# Side-chain substitutions in a nanobody against the kinase RsbW

The target, bacterial serine/threonine-protein kinase RsbW: MSQNRINLEIEIPTQTRYLGLIGNIGEQLARDLSGYAGDHDLLAYTLNLVLTEALSNVMKYAGSENQILRVCINIEADTLSIQVHDQGRGFDLDKLPSTEPESLSERGRGIFIMRQLMDSVDYRKTEAGNVLEMKKKLA

The starting nanobody: QLQLVESGGGLVQAGGSMRLSCAASGFNFIAFMGWHRQAPGKQRELVAKIVDRITNYDDSVKGRFTISRDNTKNTVYLQMNSLKVEDTAVYYCAAIDLVGRGASLYWGQGTQVTVSS

This is the structural model for those sequences.
Amino acid sequence: MSQNRINLEIEIPTQTRYLGLIGNIGEQLARDLSGYAGDHDLLAYTLNLVLTEALSNVMKYAGSENQILRVCINIEADTLSIQVHDQGRGFDLDKLPSTEPESLSERGRGIFIMRQLMDSVDYRKTEAGNVLEMKKKLA
Amino acid sequence: QLQLVESGGGLVQAGGSMRLSCAASGFNFIAFMGWHRQAPGKQRELVAKIVDRITNYDDSVKGRFTISRDNTKNTVYLQMNSLKVEDTAVYYCAAIDLVGRGASLYWGQGTQVTVSS
Repeated sequence: MSQNRINLEIEIPTQTRYLGLIGNIGEQLARDLSGYAGDHDLLAYTLNLVLTEALSNVMKYAGSENQILRVCINIEADTLSIQVHDQGRGFDLDKLPSTEPESLSERGRGIFIMRQLMDSVDYRKTEAGNVLEMKKKLA
Repeated sequence: QLQLVESGGGLVQAGGSMRLSCAASGFNFIAFMGWHRQAPGKQRELVAKIVDRITNYDDSVKGRFTISRDNTKNTVYLQMNSLKVEDTAVYYCAAIDLVGRGASLYWGQGTQVTVSS
């Protein structure tokens, strides 16, 4: 049961060199989360995996090169929410493979990873840009 | 049967090198592989991880340790160079398998690395 709202907003250039940084921030958040009764190591790696795959897919497919990505991580009422905002052309999440891939190196396995780890995954175009949103119930 | 088997640990003098291996069997789709270590009386800490092709290292091992993965063999390696007495710990392989019901974190049995001065 969460006692406080957590809200992190991070802006990074659209460059793969920052994937590790964002993944590590997610890990540390999970390890330091007070009141979480589940496995902190599993949550830490879940956040790292999901953030890394989400950012990698947006960087690869959204046409957002040379832009700033905005990453929002929110925990409120035992719901974890992650959003990645981009200003690119976007992509169609449903056209990427989401079924069980044959190997970790195959194209589209990031969507599979995100859908297996999160309760919902949605990517939508808005007037303010594109938003990849993922949610997970922590309790 | 899902299984992670570490190998390569042992005794080494400070300044030396050692390579750890972790072979995964029975896994369907491994999303994450990494190495943790636990020194006596301390909490288990991440040493190195590989997500897709992105590697990350704890600051205490950057430049000395290299993680690599052979996707065709579901095996992860940890090359440890310029070893220090502070690197003495039980080293654990960890993996997340995504096929089936939800994600599960699996740990190997651990392999002892002892660095003597």

Residues are numbered sequentially along each chain, not by an antibody scheme. The site is largely helical. Target Leu42, Tyr45 and Leu49 offer a nonpolar surface to the binder's loops, and target Phe112, Ile113 and Leu117 offer another, contacted by CDR1 and CDR3. The binder's CDR2 also reaches target Leu19, Asn24 and Glu27.

All structures and effects on binding described here are computed, and none has been tested experimentally. Each round modifies the best design so far, called the reference, and is compared with it.

## Round 1: p.Leu98Pro

Per the model, p.Leu98Pro probably enhances recognition of the target. In CDR3, Leu98 rests against target Phe112, Ile113, Gln116 and Leu117, whereas proline retains only Gln116. The contacts therefore do not explain the gain, although proline's constrained backbone may favor a useful loop shape. The variant becomes the reference.

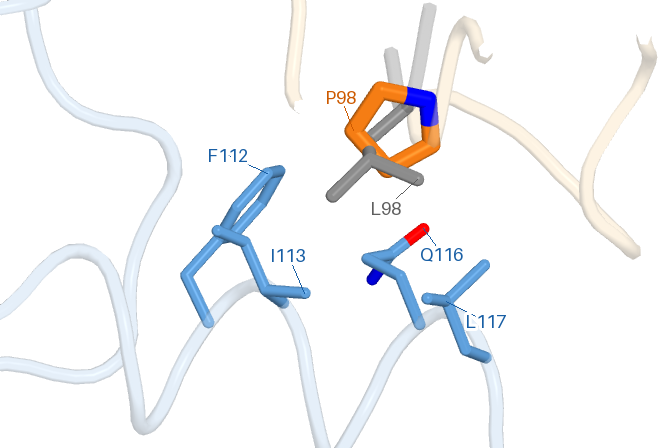
The p.Leu98Pro substitution, with the old side chain gray, the new one orange, and target Phe112, Ile113, Gln116 and Leu117 blue. In every panel, a dashed line is a polar contact in that particular model; some don't hold up in repeat predictions, and the text doesn't count them.

## Round 2: p.Pro98Phe

After p.Pro98Phe, the predicted affinity is about the same. The aromatic ring adds target Leu49, Ile113 and Leu117 to the Gln116 contact made by proline. Covering more nonpolar surface from this position apparently brings no net benefit, and Pro98 stays.

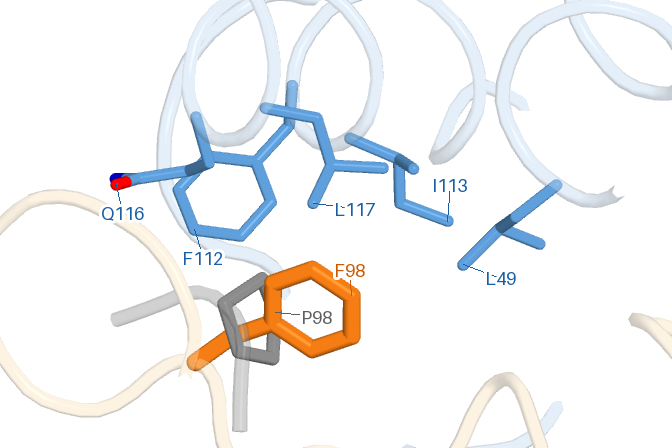
The p.Pro98Phe substitution beside target Leu49, Phe112, Ile113, Gln116 and Leu117.

## Round 3: p.Ile96Asn

Versus the reference, p.Ile96Asn is predicted to bind far worse. Ile96 in CDR3 lies against target Leu42 and Tyr45, while the variant cannot be placed reliably on the target. A polar amide is probably costly to bury against these side chains, and isoleucine is retained.

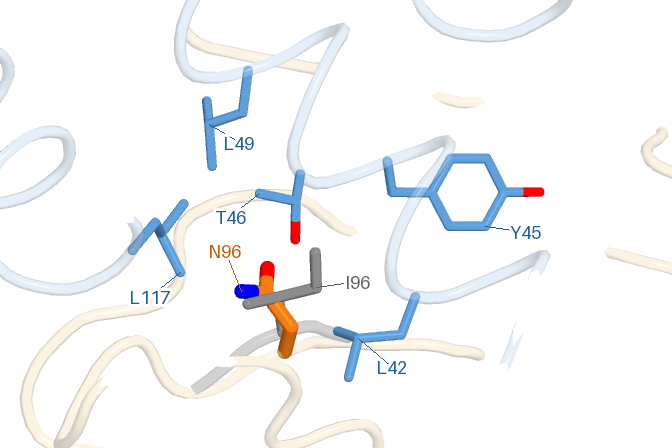
The p.Ile96Asn variant overlaid on the reference pose, with target Leu42, Tyr45 and Leu49.

## Round 4: p.Asn56Gln + p.Leu105Lys

Per the model, p.Asn56Gln + p.Leu105Lys probably impairs recognition severely. In CDR2, Asn56 only grazes target Asn24, whereas glutamine hydrogen-bonds to it and to the Gly20 backbone. In CDR3, lysine trades leucine's packing against target Asp41 and Leu42 for contact with Tyr45 and a salt bridge to Asp39. Binder Pro98 also loses target Gln116. The new polar bonds may not repay the lost packing, but neither substitution is tested alone. Both are discarded.

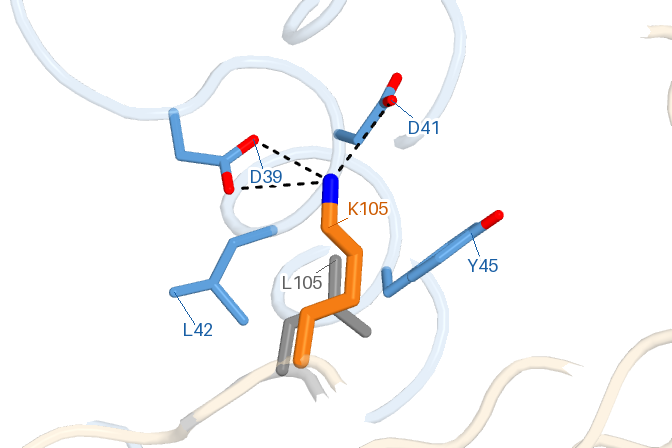
The p.Leu105Lys substitution beside target Asp39, Asp41, Leu42 and Tyr45.

## Round 5: p.Asn28Ser + p.Ala31Met

After p.Asn28Ser + p.Ala31Met, both in CDR1, the computed affinity is higher. Asn28 merely brushes target Glu102, while serine settles against Pro101. Met31 meets the same target residues as alanine, Leu49 and Ile113, and its longer, flexible side chain may fill that space better. The gain comes despite binder Arg53 nearing the like-charged target Lys60, and binder Phe29 and Pro98 losing target Arg109 and Gln116, respectively. Both substitutions are carried forward.

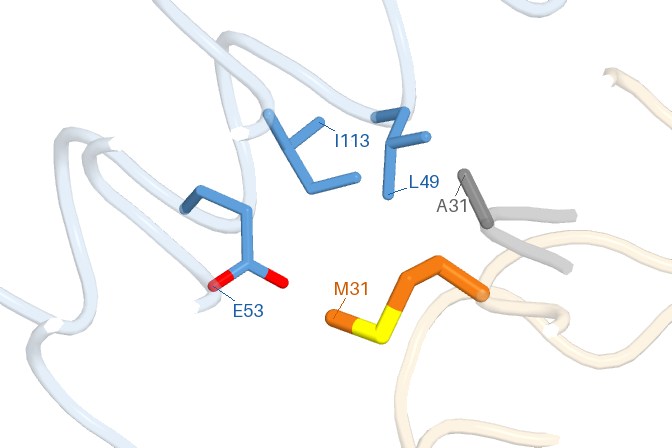
The p.Ala31Met substitution beside target Leu49, Glu53 and Ile113.

## Round 6: p.Phe29Leu + p.Gly100Glu + p.Ser104Gly

Versus the reference, p.Phe29Leu + p.Gly100Glu + p.Ser104Gly is expected to bind about equally well. In CDR1, leucine preserves phenylalanine's contacts with target Pro101, Phe112 and Ile113 and adds Arg109, suggesting that the aromatic ring is dispensable. CDR3 positions 100 and 104 remain in marginal contact with target Gln116 and Leu42, respectively. The reference is unchanged.

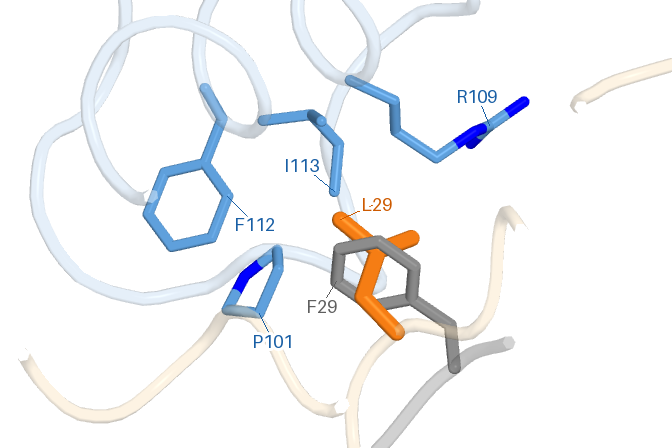
The p.Phe29Leu substitution beside target Pro101, Arg109, Phe112 and Ile113.

## Round 7: p.Met31Ala + p.Pro98Phe

Per the model, p.Met31Ala + p.Pro98Phe probably impairs recognition. Shortening binder residue 31 keeps target Leu49 but gives up Ile113. Phe98 touches target Ile113, as proline now does, and also Gln116 and Leu117. Because p.Pro98Phe alone is neutral in round 2, the loss of methionine is the likelier cause. Neither substitution is kept.

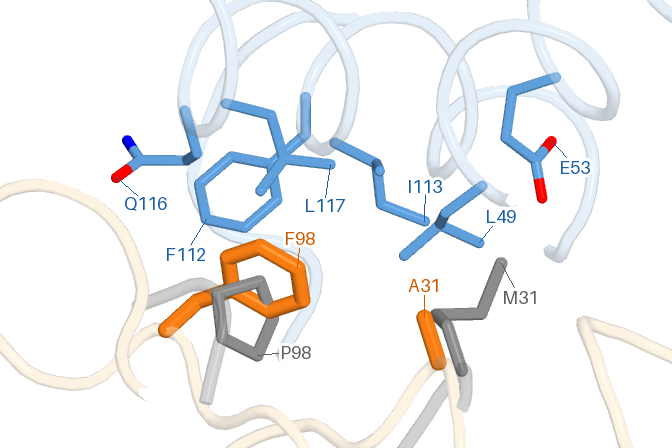
The p.Met31Ala + p.Pro98Phe substitutions with target Leu49, Ile113, Gln116 and Leu117.

## Round 8: p.Ile54Thr + p.Pro98Phe

After p.Ile54Thr + p.Pro98Phe, the predicted affinity is much lower. Ile54 in CDR2 sits against target Leu19 and Gly20, but the smaller, more polar threonine scarcely reaches Leu19. Phe98 again broadens its contacts, and binder Phe32 gains target Leu49, without rescuing the design. Given round 2, weaker hydrophobic contact at position 54 is the more plausible explanation. The reference stands.

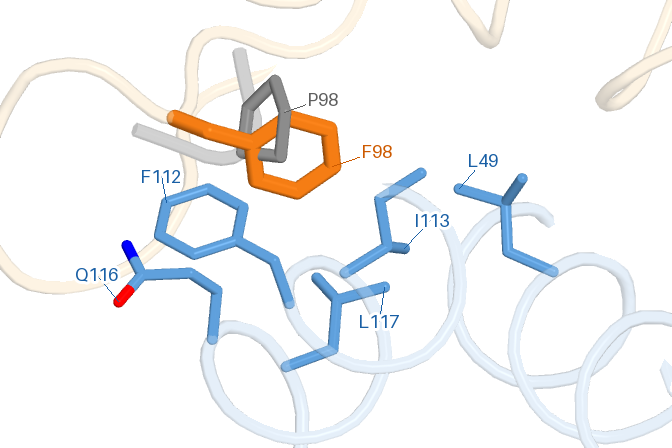
The p.Pro98Phe substitution among target Leu49, Phe112, Ile113, Gln116 and Leu117.

## Round 9: p.Ile54Ser + p.Gly100His + p.Ser104Trp

Versus the reference, p.Ile54Ser + p.Gly100His + p.Ser104Trp is predicted to bind far worse. No dependable arrangement of the complex emerges, so the new contacts are unknown. Removing Ile54 from target Leu19 echoes round 8, although the bulky rings at previously peripheral CDR3 positions could also contribute. All are dropped.

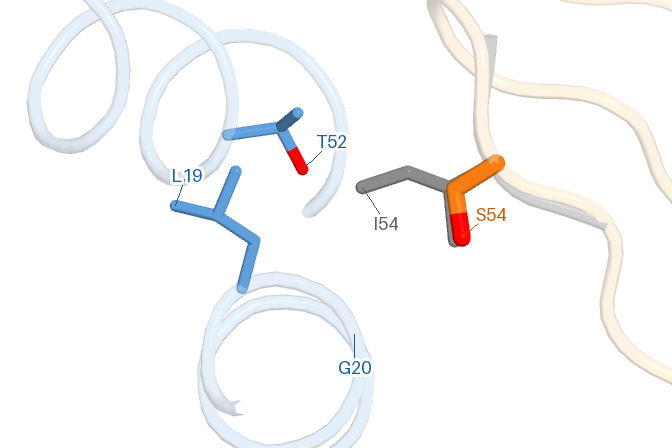
The p.Ile54Ser substitution overlaid on the reference pose, with target Leu19, Gly20 and Thr52.

## Round 10: p.Phe32Met + p.Ile96Leu + p.Ala103Gly

Per the model, p.Phe32Met + p.Ile96Leu + p.Ala103Gly probably enhances recognition. Met32 in CDR1 keeps phenylalanine's contact with target Tyr45 and adds Asn48 and Leu49. Binder Leu96 also keeps target Tyr45, exchanging Leu42 for Leu49 and Leu117, while CDR3 residue 103 remains peripheral.

Target Tyr45 additionally gains a hydrogen bond with the backbone of binder Gly34 and packing from binder Ala94. The reshaped nonpolar side chains may let the nanobody close more snugly around this tyrosine, though their contributions are not separated here. The whole set enters the reference.

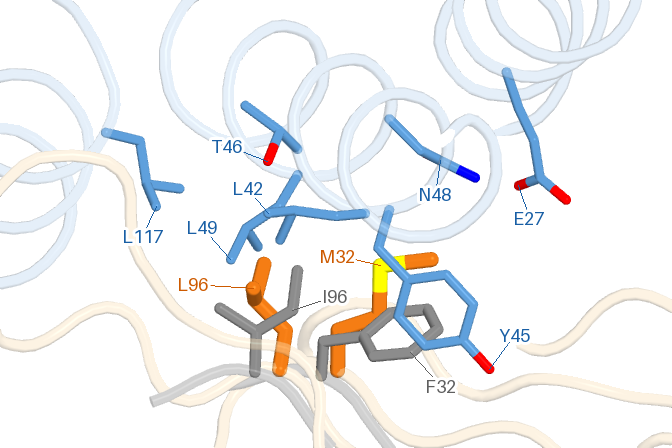
The p.Phe32Met + p.Ile96Leu substitutions with target Leu42, Tyr45, Asn48, Leu49 and Leu117.

## Round 11: p.Val51Tyr + p.Asp52His + p.Ala94Leu

After p.Val51Tyr + p.Asp52His + p.Ala94Leu, the modeled affinity is much lower. In CDR2, Tyr51 loses valine's contact with target Asn48 but hydrogen-bonds to Glu53, and binder His52 removes a negative charge near that glutamate. Residue 94 in CDR3 still meets target Tyr45. However, binder Met31 loses target Leu49 and Ile113, and binder Gly34 loses its bond to Tyr45. The added bulk plausibly displaces the center of the interface, and the variant is set aside.

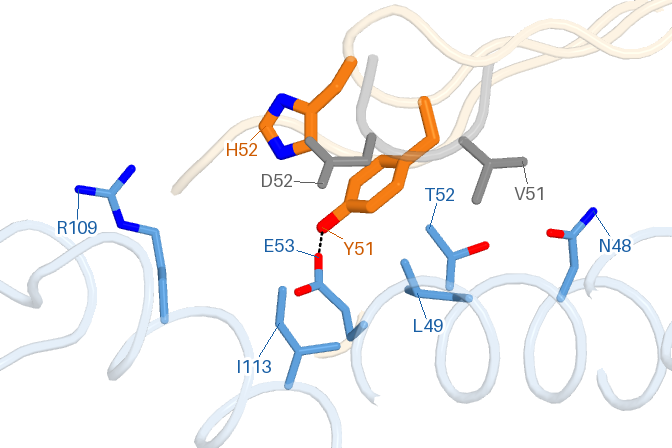
The p.Val51Tyr + p.Asp52His substitutions with target Asn48, Leu49, Thr52 and Glu53.

## Round 12: p.Phe29Tyr + p.Gly103Tyr

Versus the reference, p.Phe29Tyr + p.Gly103Tyr is computed to bind far worse. Binder residue 29 leaves target Arg109, Phe112 and Ile113 for Pro101 and Leu104. Binder Tyr103 presses against target Leu42 and Leu117 and hydrogen-bonds to Thr46. Despite a new salt bridge from binder Asp52 to target Arg109, binder Met32, Gly34 and Val51 lose their links to target Leu49, Tyr45 and Asn48, respectively. Either the hydroxyl at 29 or the bulk at 103 could disturb the fit, and neither is retained.

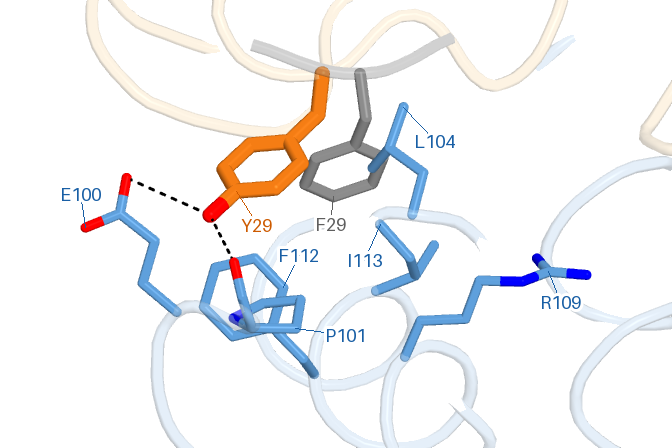
The p.Phe29Tyr substitution beside target Pro101, Leu104, Arg109, Phe112 and Ile113.

## Round 13: p.Lys49Asp + p.Val99Ala + p.Gly100Lys

Per the model, p.Lys49Asp + p.Val99Ala + p.Gly100Lys probably impairs recognition severely. Lys49 in CDR2 forms a salt bridge with target Glu27 and a hydrogen bond with Asn24. Binder Val99 is peripheral, while the Gly100 backbone bonds to target Gln116. The variant's placement is too uncertain to assign contacts. Repulsion between the new aspartate and target Glu27 is a reasonable inference, though losing glycine may also matter. The reference is kept.

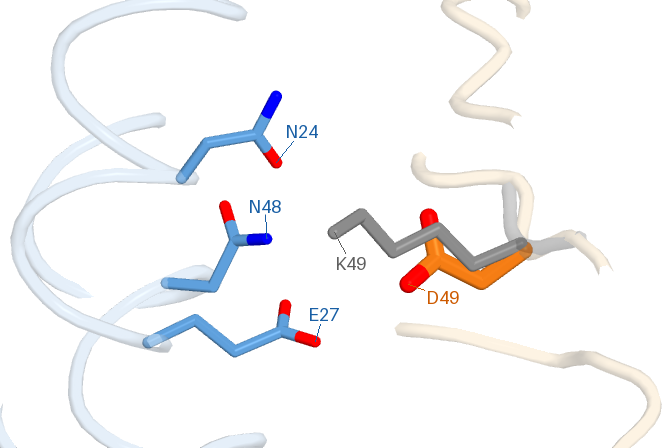
The p.Lys49Asp substitution overlaid on the reference pose, with target Asn24, Glu27 and Asn48.

## Round 14: p.Val51Ser + p.Asn56Leu + p.Gly102Met

After p.Val51Ser + p.Asn56Leu + p.Gly102Met, the expected affinity is essentially unchanged. Serine surrenders valine's packing against target Asn48, Leu49 and Thr52, while binder Leu56 turns a glancing contact into packing against target Asn24 and Glu27. CDR3 residue 102 keeps its hydrogen bond with target Gln116, which involves only backbone atoms. Losses and gains may cancel, and none of the substitutions is adopted.

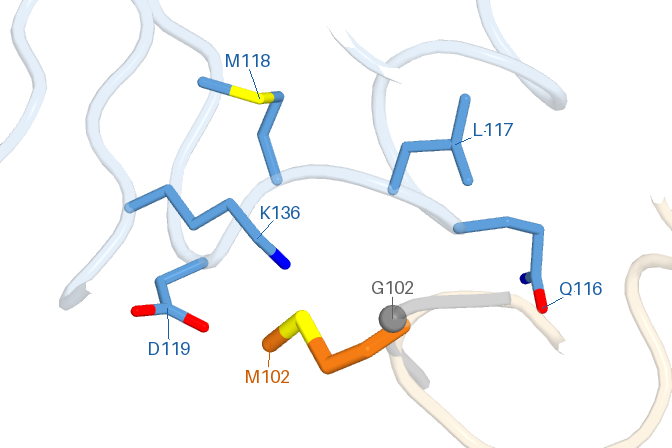
The p.Gly102Met substitution beside target Gln116, Leu117, Asp119 and Lys136.

## Round 15: p.Met32Phe

Versus the reference, p.Met32Phe is predicted to bind about equally well. Both side chains contact target Tyr45, Asn48 and Leu49, so either large nonpolar residue seems adequate. This reversion suggests that the gain in round 10 owes more to p.Ile96Leu, p.Ala103Gly or their combination. Met32 remains.

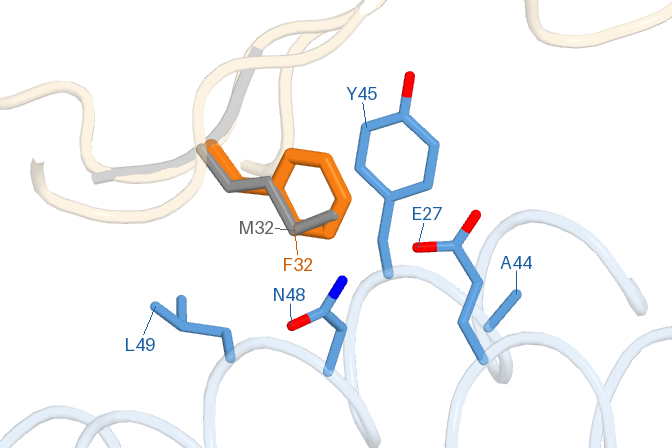
The p.Met32Phe substitution beside target Tyr45, Asn48 and Leu49.

## Round 16: p.Asn56His + p.Pro98Gly

Per the model, p.Asn56His + p.Pro98Gly probably weakens recognition. Histidine engages target Asn24 more closely than asparagine does, but binder Lys49 loses its bond there and approaches the like-charged target Arg31. Glycine exchanges proline's packing against target Ile113 and Leu117 for a backbone bond to Gln116, and binder Val51 loses target Asn48 and Thr52. A looser CDR3 or a disturbed CDR2 could be responsible, and both substitutions are discarded.

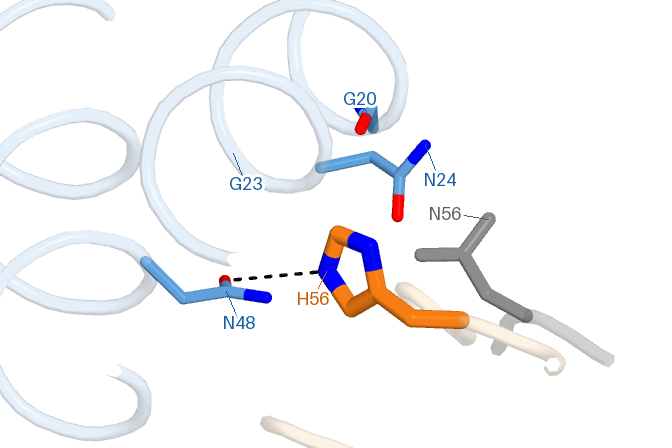
The p.Asn56His substitution beside target Gly20, Gly23, Asn24 and Asn48.

## Round 17: p.Phe29Leu + p.Pro98Thr

After p.Phe29Leu + p.Pro98Thr, the computed affinity is about the same. Leucine maintains the contacts with target Arg109, Phe112 and Ile113, in agreement with round 6. Threonine preserves those with target Ile113 and Leu117, so proline's ring appears not to be essential. The reference is unchanged.

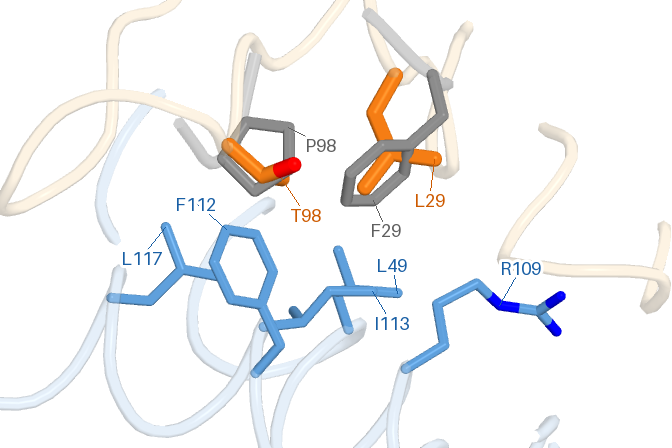
The p.Phe29Leu + p.Pro98Thr substitutions with target Arg109, Phe112, Ile113 and Leu117.

## The resulting design and the preferences of the site

The best design comes from round 10 and is predicted to bind far better than the starting nanobody. It carries p.Asn28Ser + p.Ala31Met + p.Phe32Met + p.Ile96Leu + p.Leu98Pro + p.Ala103Gly, and its interface is modeled with confidence.

Its sequence: QLQLVESGGGLVQAGGSMRLSCAASGFSFIMMMGWHRQAPGKQRELVAKIVDRITNYDDSVKGRFTISRDNTKNTVYLQMNSLKVEDTAVYYCAALDPVGRGGSLYWGQGTQVTVSS

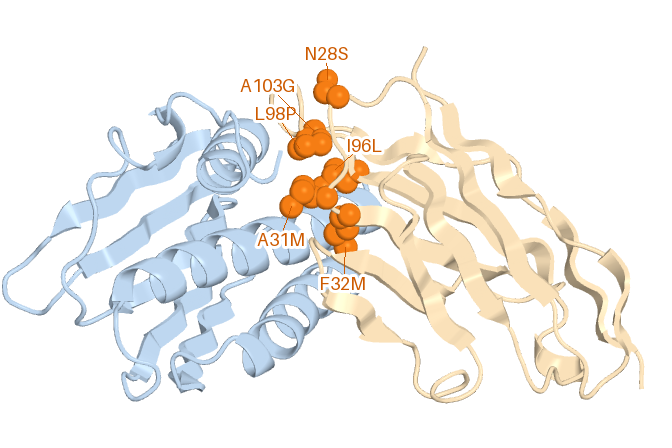
The whole final complex, with the target pale blue, the binder pale orange, and side chains that differ from the start as orange spheres.

The predictions favor a closely fitted nonpolar surface over target Tyr45, Leu49, Phe112, Ile113 and Leu117. On the binder, this means phenylalanine or leucine at 29, probably methionine at 31, methionine or phenylalanine at 32, and an aliphatic residue such as leucine at 96. Proline outperforms leucine at 98, where phenylalanine and threonine also appear acceptable. Binder Ile54, against target Leu19, seems worth preserving, as does binder Leu105, against target Asp41, Leu42 and Tyr45.

Polar contacts complete the modeled interface. Binder Lys49 and framework Arg44 pair with target Glu27 and Asp41, respectively. Binder His36 and the Gly34 backbone hydrogen-bond to target Tyr45, and the CDR3 backbone at 100 and 102 engages target Gln116.

The predictions most directly disfavor asparagine at binder position 96. With less certainty, because the evidence comes from combined substitutions, they also disfavor small polar residues at 54, an acid at 49, lysine at 105, glycine at 98, tyrosine at 29, and added bulk at 51, 94 or 103. New hydrogen bonds and salt bridges repeatedly fail to improve predicted binding when the existing nonpolar packing is disturbed.